Designing a minibinder for an Mth938-like domain-containing protein

Target, the Mth938-like domain-containing protein from Marinicauda (possibly one domain of it): MARRERAPDAPLPIDAFGDGGFRIAGRRHEGSILLFAGEVHPWPRGDAAGPKDVAAADLSLFLDAADRPDVLVLGVGPAMRHPATELRKALREAGIGLEVADTPAACRLYNLIAGESRRVGAALMAV

Starting binder, 76 residues: QEEEEDEEEDAIEILFDTAKQRFDKVFDRFEKKYRKKSGGGGDEPVLSPEAMEAFSDKILLLLVRIRFAIFRYLRQ

The predicted pose of the binder on its target:
């Protein structure tokens, strides 16, 4: 029976968060990040913006992808805060289910969803 | 009318986001409280910390699935 290799675009696990960054699949990343399609992308606006200032343009990695995620997990920093209703509408219209949580809960939720589906992304404000 | 529907959909999303967040924090507090009591001379917890985490993981995933199903069938 042949063993299947991990697909190159499979979701990367979040190993840790804190101290202004994240550990993703064994590597440290400073600052806020975007996770999608097996890649980690810097998100400098996430370091400066509040959750209400997150715009669709911040999420173009997901919205403009040829194969968009089913679910996007948004980690909004150290405490629960809700994004603008305009952002919720934009993601609904794109067919992306938005799941909002503070960053610690978002990391946990992302790992759980990623364990069941390859079609998940995350936008995480560092804590 | 479309504005009102958008407001209702936003409210549903906020409700589920809040519920997941609240469940996660309440469950964590509950687990810590019972662990401290057991260590202080009470009965052992009914579930191990690993089993409690696995249970809470299942509930969080269920909440995500339910909201996604509502989105797909009711609002497109």
């Amino acid at each position: 029976m042949a063993r299947r290799e991990r697909a190159p675009d499979a979701p990367l696990p979040i190993d840790a968060f804190g101290d202004g960054g994240f550990r993703i699949a064994g590597r440290r990343h400073e600052g806020s990040i975007l996770l999608f399609a097996g890649e980690v992308h810097p998100w400098p606006r996430g370091d400066a913006a509040g959750p209400k200032d997150v715009a669709a343009a911040d999420l173009s990695l997901f919205l403009d992808a040829a194969d968009r995620p089913d679910v996007l997990v948004l980690g909004v920093g150290p405490a629960m805060r809700h994004p603008a209703t305009e952002l919720r509408k934009a993601l609904r219209e794109a067919g992306i289910g938005l799941e909002v949580a503070d960053t610690p809960a978002a990391c946990r939720l992302y790992n759980l969803i990623a364990g069941e589906s390859r079609r998940v992304g995350a936008a995480l404000m560092a804590v | 009318q479309e504005e009102e529907e958008d407001e209702e959909e936003d409210a549903i999303e906020i409700l589920f986001d809040t519920a997941k967040q609240r469940f996660d924090k309440v469950f964590d507090r509950f687990e810590k409280k019972y662990r401290k009591k057991s260590g202080g001379g009470g009965d052992e917890p009914v579930l191990s910390p690993e089993a409690m985490e696995a249970f809470s993981d299942k509930i969080l995933l269920l909440l995500v699935r339910i909201r996604f199903a509502i989105f797909r069938y009711l609002r497109q």

The site on the target mixes charged and nonpolar surface. Binder helix 1 runs from a basic cluster (Arg88, Lys89, Arg92) past His82 and Met80 to a strand carrying Glu99, Val100 and Asp102. Binder helix 2 meets the same strand and a target helix bearing Arg108, Leu109, Leu112 and Ile113, with Glu116 and Arg118 in the following loop.

All structures and outcomes here come from computational predictions of the interface, not from measurements. Each design is made from and compared with the baseline, the best design so far. Substituted residues always belong to the binder, and the partners they contact belong to the target.

1. What does Thr18Gln/Asp24Asn do to the starting binder? In helix 1, Thr18 grazes the target's His82, and Asp24 forms a salt bridge with Arg108. Prediction: The pair is expected to be damaging, and the baseline stays. No reliable binding pose emerges. Losing the salt bridge is one possible cause, but the longer side chain at position 18 could equally be responsible.

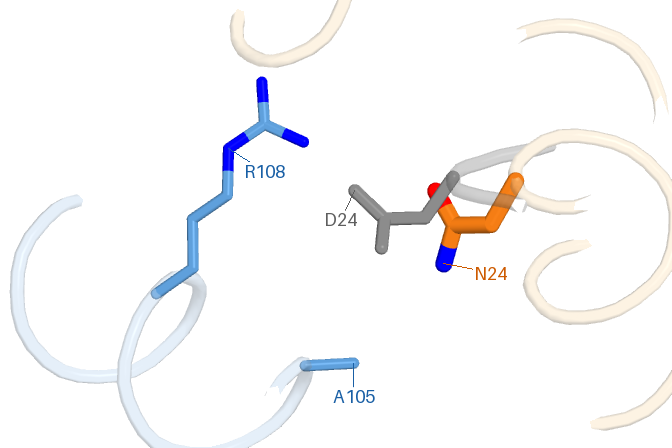
Asp24Asn near target Ala105 and Arg108, overlaid on the earlier pose, with the old side chain gray, the new one orange and target residues blue. Each close-up shows one of several predicted models, with close polar atoms joined by dashes; only those that persist from model to model count as bonds in the text.

2. How does Gln21Ser/Asp24Gln fare? In helix 1, Gln21 rests on the target's Met80 and hydrogen-bonds to Asp102, while Asp24 pairs with Arg108. Prediction: This design is predicted to bind more tightly and becomes the baseline. Ser21 keeps the Met80 contact, Gln24 only brushes Ala105 and Arg108, and binder Phe68 gains packing against Val71 and Gly97. The salt bridge at position 24 thus seems dispensable, though the local contacts do not explain the gain.

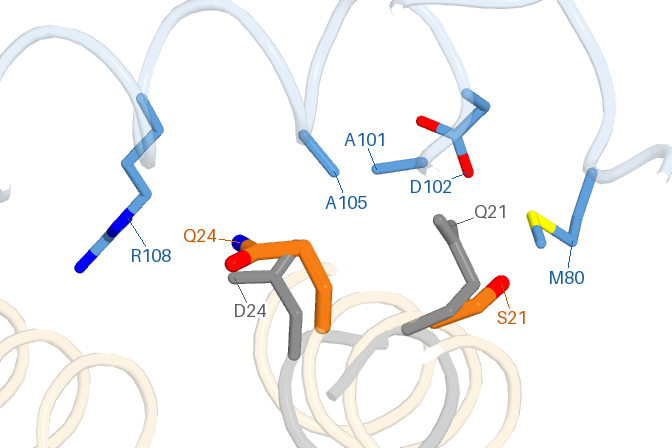
Gln21Ser/Asp24Gln with target Met80, Ala101, Asp102, Ala105 and Arg108.

3. What follows from Asp10Glu/Val64Ala/Phe68Trp? Asp10 in helix 1 touches the target's Thr85 and pairs with Arg92. In helix 2, Val64 lies against Glu99 and Leu109, and Phe68 against Val71, Gly97 and Arg118. Prediction: Much weaker binding is expected, so the baseline is unchanged. The binder cannot be placed with confidence. Resizing three interface side chains may spoil the fit, but none can be singled out.

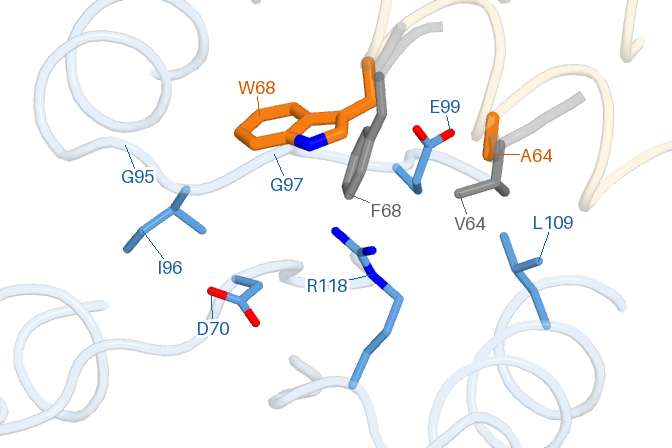
Val64Ala/Phe68Trp with target residues including Gly97, Glu99, Leu109 and Arg118.

4. What is the effect of Asp17Glu/Val64Ala? Asp17 in helix 1 forms a salt bridge with the target's Arg88, hydrogen-bonds to the Val100 backbone and sits near the like-charged Glu99. Val64 contacts Glu99 and Leu109. Prediction: These substitutions are predicted to be severely damaging here and are not kept. Without a dependable pose, reduced packing at position 64 is only a tentative explanation.

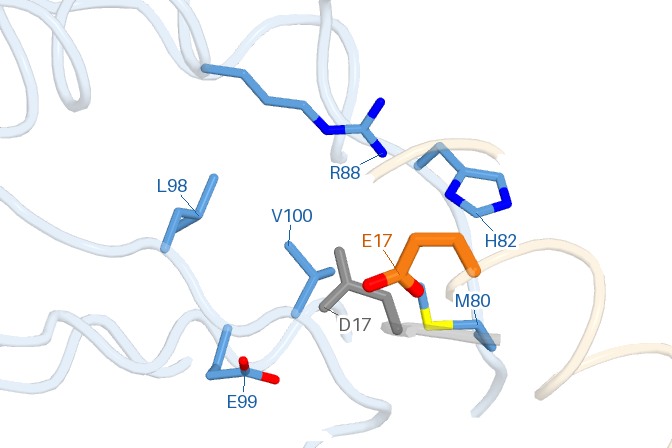
Asp17Glu with target Met80, His82, Arg88, Leu98, Glu99 and Val100.

5. How does Glu9Gln/Arg65Asn/Phe68Trp compare with the baseline? Glu9 in helix 1 pairs with the target's Arg92, and Arg65 in helix 2 with Glu116. Phe68 covers Val71, Gly97 and Arg118. Prediction: The combination is computed to be advantageous, and all three substitutions carry forward. Gln9 hydrogen-bonds to Arg92 and still lies against it, Asn65 hydrogen-bonds to Arg118, and Trp68 rests on Gly97. Neutral amides can accept hydrogen bonds from arginine, which may compensate for the two lost salt bridges.

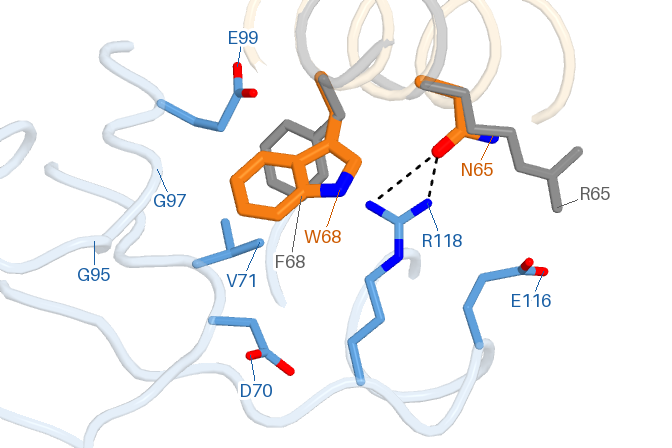
Arg65Asn/Phe68Trp with target residues including Val71, Gly97, Glu116 and Arg118.

6. What happens with Gln9Ile/Val64Ala? Gln9 hydrogen-bonds to the target's Arg92, and Val64 now sits among Glu99, Leu109 and Ile113. Prediction: The design is predicted to bind far more weakly and is set aside. Ile9 touches Arg92 without a hydrogen bond, and Ala64 reaches only Glu99. Helix 1 loses packing against the target's Thr85, Arg88 and Lys89. Together these losses may outweigh the new contacts made by binder Glu53 and Phe71.

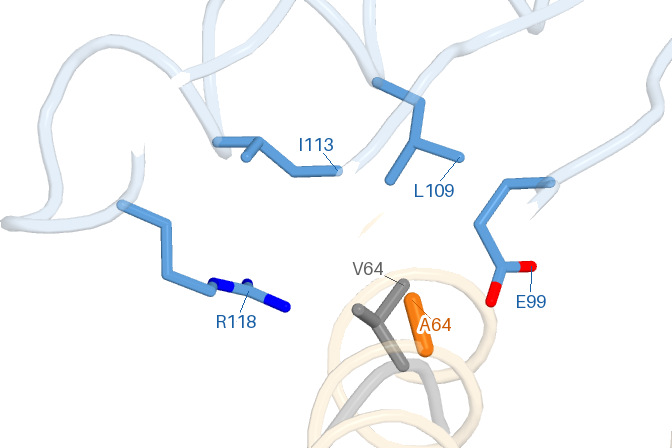
Val64Ala with target Glu99, Leu109, Ile113 and Arg118.

7. Where does Ile12Ala/Lys20Ile/Asn65Arg lead? In helix 1, Ile12 has no lasting target contact, while Lys20 pairs with Glu99 and leans on Leu109. Asn65 hydrogen-bonds to Arg118. Prediction: A strongly damaging effect is expected, and the baseline holds. Ile20 keeps Leu109 but loses the salt bridge, Arg65 returns to Glu116, and binder Arg67 comes near the like-charged Arg88. That repulsion and the lost Arg118 hydrogen bond may both contribute.

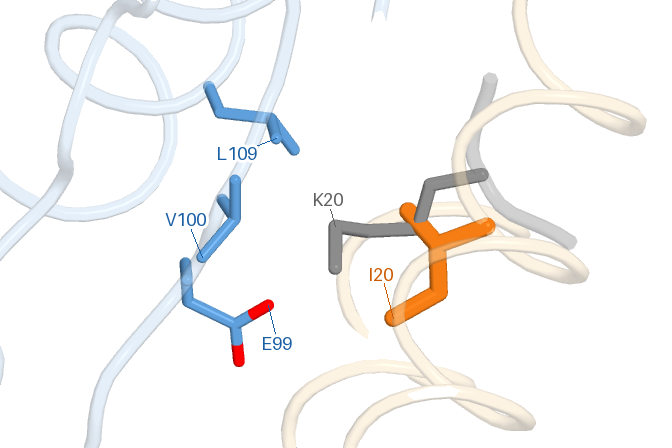
Lys20Ile with target Glu99, Val100 and Leu109.

8. What does Ser21Asp/Ser56Met/Arg75Gln do? Ser21 contacts the target's Met80. In helix 2, Ser56 hydrogen-bonds to Arg108 and Arg75 skims Arg92. Prediction: Tighter binding is predicted, making this the baseline. Asp21 stays on Met80 despite the nearby negative charge of Asp102, Met56 just reaches Arg108, and Gln75 has no consistent partner in this model. These contacts do not account for the gain, which might instead involve new packing of binder Trp68 on Arg118 and Phe71 on Gly95.

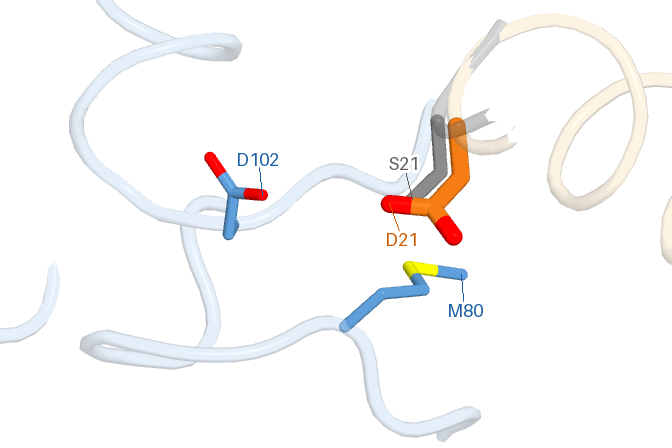
Ser21Asp with target Met80 and Asp102.

9. How does Asp17Glu/Val64Ala/Arg67His fare? Asp17 engages the target's Arg88 and Val100, close to Glu99, and Val64 touches Glu99, Leu109 and Ile113. Arg67 in helix 2 pairs with Glu99 and hydrogen-bonds to the Leu98 backbone. Prediction: The set is predicted to be advantageous and joins the baseline. Glu17 keeps the Arg88 salt bridge, lies against Met80, His82 and Val100, and hydrogen-bonds to His82. Ala64 touches Leu109, while His67 packs against Glu99 and hydrogen-bonds to it. The longer acid may reach the His82 loop while escaping repulsion from Glu99. Design 4 shared two of these substitutions, so their effect apparently depends on His67, on the changes adopted in between, or on both.

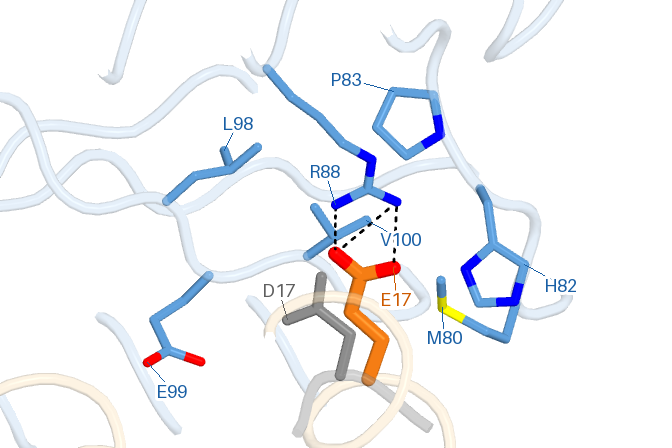
Asp17Glu with target residues including Met80, His82, Arg88 and Val100.

10. What comes of Asp21Glu/Glu53Gln/His67Asn? Asp21 sits on the target's Met80 near Asp102, Glu53 in helix 2 makes a backbone hydrogen bond with Arg108, and His67 bonds to Glu99. Prediction: The substitutions are expected to be tolerated, with binding about unchanged, and the baseline stays. Glu21 retains Met80, Gln53 lies against Arg108, and Asn67 hydrogen-bonds to Glu99 and the Leu98 backbone. Each keeps its main partner, which probably explains the even result.

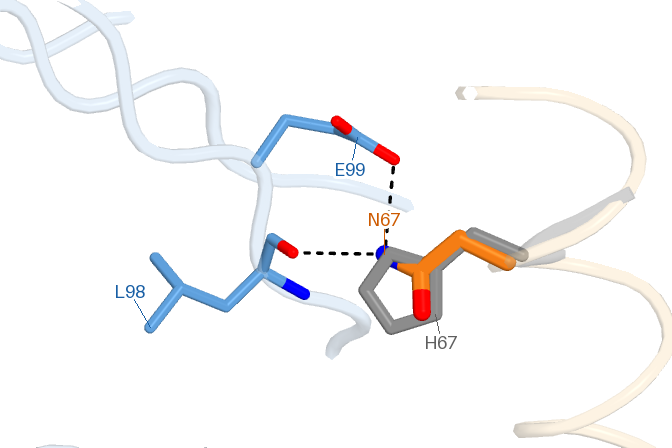
His67Asn with target Leu98 and Glu99.

11. What is the effect of Asp10Gln/Glu13Trp/Lys20Trp? In helix 1, Asp10 forms a salt bridge with the target's Arg92, and Glu13 with both Arg88 and Arg92. Lys20 engages Glu99, Leu109 and the Val100 backbone. Prediction: This design is modelled as binding far more weakly and is dropped. The pose shifts, leaving Gln10 on Lys89, Trp13 on Arg92 and Trp20 scarcely reaching Glu99. Binder Asp6 loses its salt bridges too. Removing two acids and adding bulky rings probably unseats helix 1 from the basic cluster.

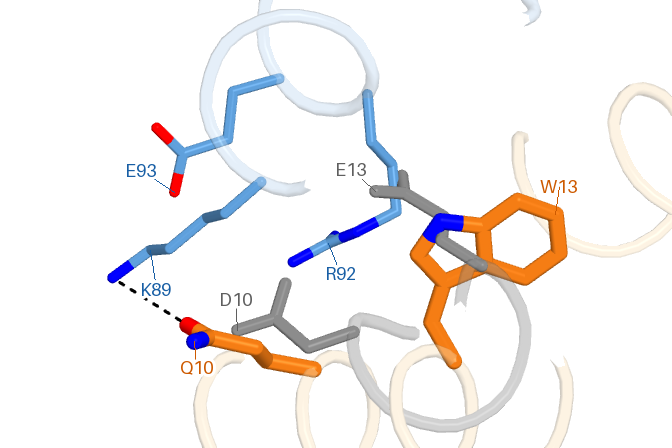
Asp10Gln/Glu13Trp with target Lys89, Arg92 and Glu93, the old binder overlaid on the new pose.

12. How does Lys20Val/Phe30Lys/Ala64Ile compare? Lys20 contacts the target's Glu99, Val100 and Leu109, Phe30 in helix 1 has no regular partner, and Ala64 touches Leu109. Prediction: Computed binding is about the same, so the set is tolerated but not adopted. Val20 only grazes Leu109, whereas Ile64 meets Leu109 and Ile113, and binder Leu60 settles against Leu109 and Leu112. Added nonpolar packing may offset the loss of the lysine's polar contacts.

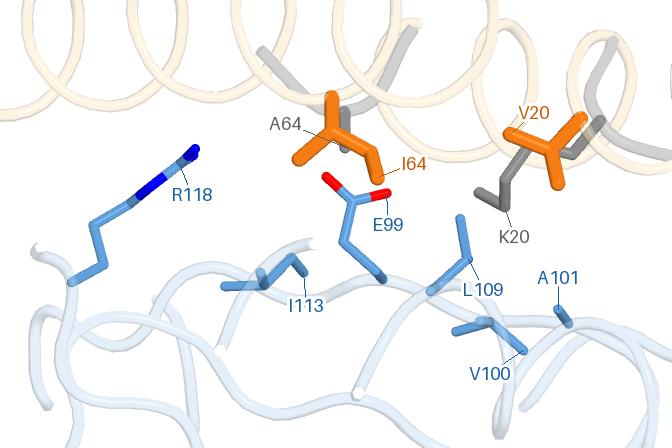
Lys20Val/Ala64Ile with target residues including Glu99, Val100, Leu109 and Ile113.

13. What happens with Asp10Glu/Leu60Asn/Leu61Val? Asp10 lies against the target's Arg88 and pairs with Arg92. In helix 2, Leu60 lightly contacts Arg108, Leu109 and Leu112, and Leu61 rests on Leu112 and Glu116. Prediction: Weaker binding is expected, leaving the baseline in place. Glu10 moves its salt bridge to Arg88 and hydrogen-bonds to Thr85, Asn60 brushes Ala105 and Leu109, and Val61 keeps only Leu112. The cost may come from leaving Arg92 or from thinner nonpolar cover on the target helix.

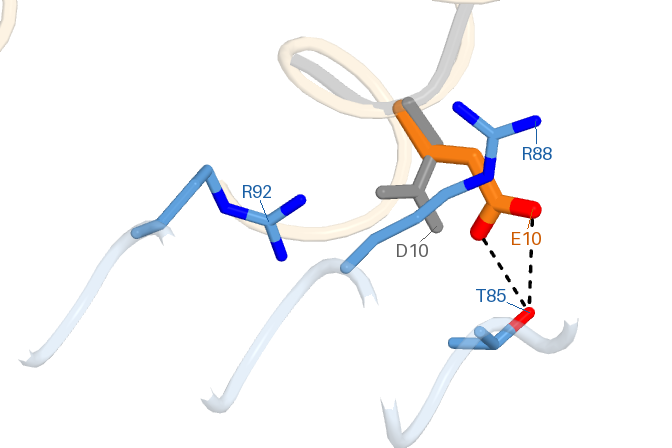
Asp10Glu with target Thr85, Arg88 and Arg92.

14. What does Glu17Leu/Ala64Ser/Phe71Asp do? Glu17 engages the target's Met80, His82, Arg88 and Val100, and Ala64 touches Leu109. Phe71 in helix 2 spreads across Arg92, Gly95, Ile96 and Gly97. Prediction: The trio is predicted to be highly damaging and is discarded. No trustworthy pose is found. Leucine cannot make the glutamate's polar bonds, and aspartate cannot replace a broad aromatic surface, so both helices plausibly lose their hold.

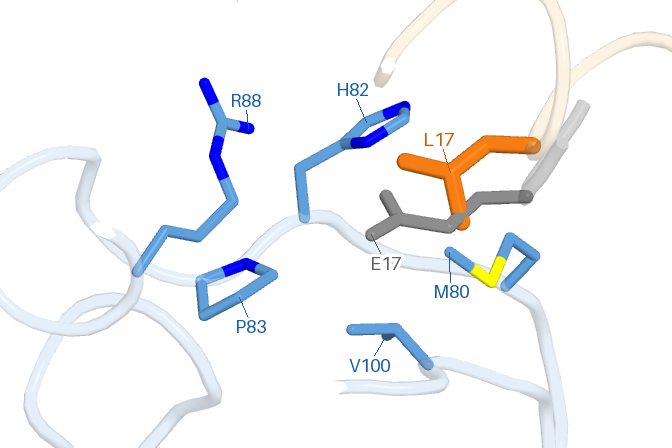
Glu17Leu with target Met80, His82, Pro83, Arg88 and Val100.

15. Where does Asp10Ser/Glu53Arg/Leu60Trp lead? Asp10 contacts the target's Arg88 and Arg92, Glu53 has a backbone hydrogen bond with Arg108, and Leu60 skims Arg108, Leu109 and Leu112. Prediction: The baseline stands, as this design is expected to bind much more weakly. Ser10 makes only glancing contacts, Arg53 lies against the like-charged Arg108, and Trp60 meets Leu109 while binder Lys20 and Ala64 lose it. A missing salt bridge, repulsion and crowding could all play a part.

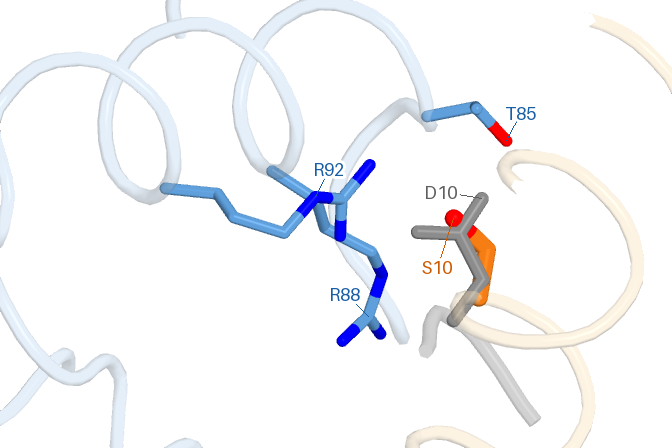
Asp10Ser with target Thr85, Arg88 and Arg92.

16. How does Ile14Gln/Ala64Lys fare? Ile14 in helix 1 leans on the target's His82, and Ala64 on Leu109. Prediction: Together they are computed to be severely damaging, and neither is kept. The binder's placement is uncertain. Both substitutions put polar groups at nonpolar contacts, and a lysine may be especially costly to bury beside Leu109.

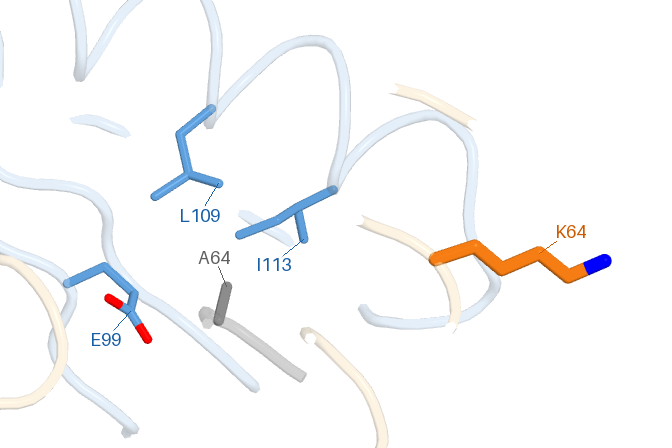
Ala64Lys with target Glu99, Leu109 and Ile113, overlaid on the earlier pose.

17. What follows from Gln24Arg/Asp57Glu/Leu61Pro? Gln24 just reaches the target's Ala105. In helix 2, Asp57 pairs with Arg108 and touches Leu112, while Leu61 contacts Leu112 and Glu116. Prediction: Far weaker binding is predicted, and the baseline remains. There is no reliable pose to inspect. Proline is a likely culprit because it interrupts a helix's backbone hydrogen bonds, although it is not tested alone.

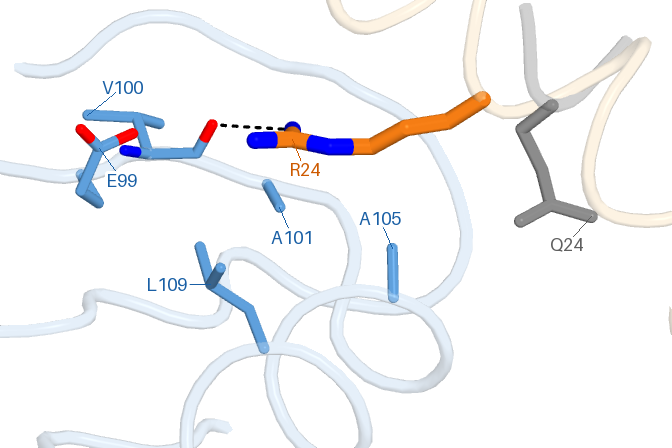
Gln24Arg with target Glu99, Val100, Ala101, Ala105 and Leu109.

18. What is the effect of Asp10Tyr/Asn65Lys? Asp10 rests on the target's Arg88 and pairs with Arg92, and Asn65 hydrogen-bonds to Arg118. Prediction: The pair is predicted to be damaging and is not carried forward. Tyr10 lies against Thr85 and Arg88, and Lys65 pairs with Glu116. These contacts apparently fail to make up for the lost bonds to Arg92 and Arg118.

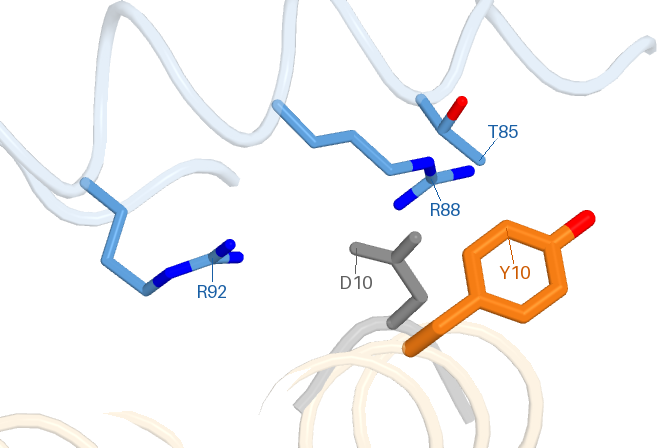
Asp10Tyr with target Thr85, Arg88 and Arg92.

Design 9 is the best overall. It has a confidently modelled interface and is predicted to bind far more tightly than the starting binder, from which it differs by Glu9Gln/Asp17Glu/Gln21Asp/Asp24Gln/Ser56Met/Val64Ala/Arg65Asn/Arg67His/Phe68Trp/Arg75Gln.

Final binder: QEEEEDEEQDAIEILFETAKDRFQKVFDRFEKKYRKKSGGGGDEPVLSPEAMEAFMDKILLLLANIHWAIFRYLQQ

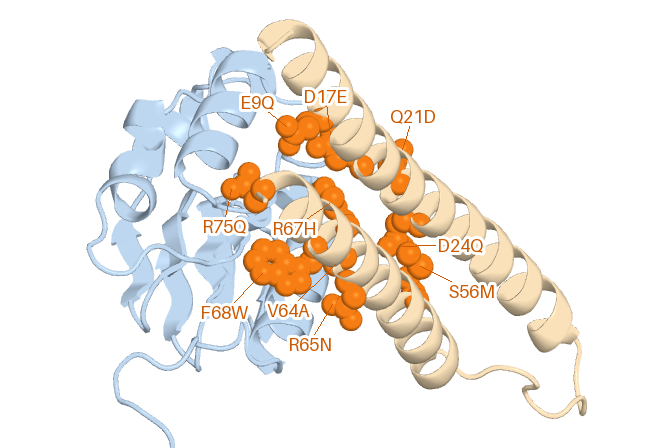
The final complex, with the target pale blue, the binder pale orange and side chains that differ from the start as orange spheres.

What does this target want from a binder? Since substitutions always come in groups, the preference at any one position is an inference. On helix 1, the predictions favor acids facing the target's Arg88, Lys89 and Arg92, namely Asp6, Asp10, Glu13 and Glu17. Glu17 also joins Ile14 against the target's His82. Position 21 is more permissive, with several polar side chains keeping the Met80 contact. The target's Glu99 takes hydrogen-bond donors, histidine or asparagine at 67 and lysine at 20, though the lysine can be spared in a design with extra packing nearby.

On helix 2, the predictions favor Asp57 opposite the target's Arg108, leucines at 60 and 61, and an aliphatic residue at 64 against Leu109, its best size depending on the rest of the binder. They also favor a neutral Asn65 toward Arg118 and aromatic rings at 68 and 71 over the target's Val71 and Gly95 to Gly97. They disfavor designs that replace Asp10, even with glutamate, strip acids from positions 13 or 17, put a positive charge at 53 or 65, make the nonpolar contacts polar, or place a proline within helix 2.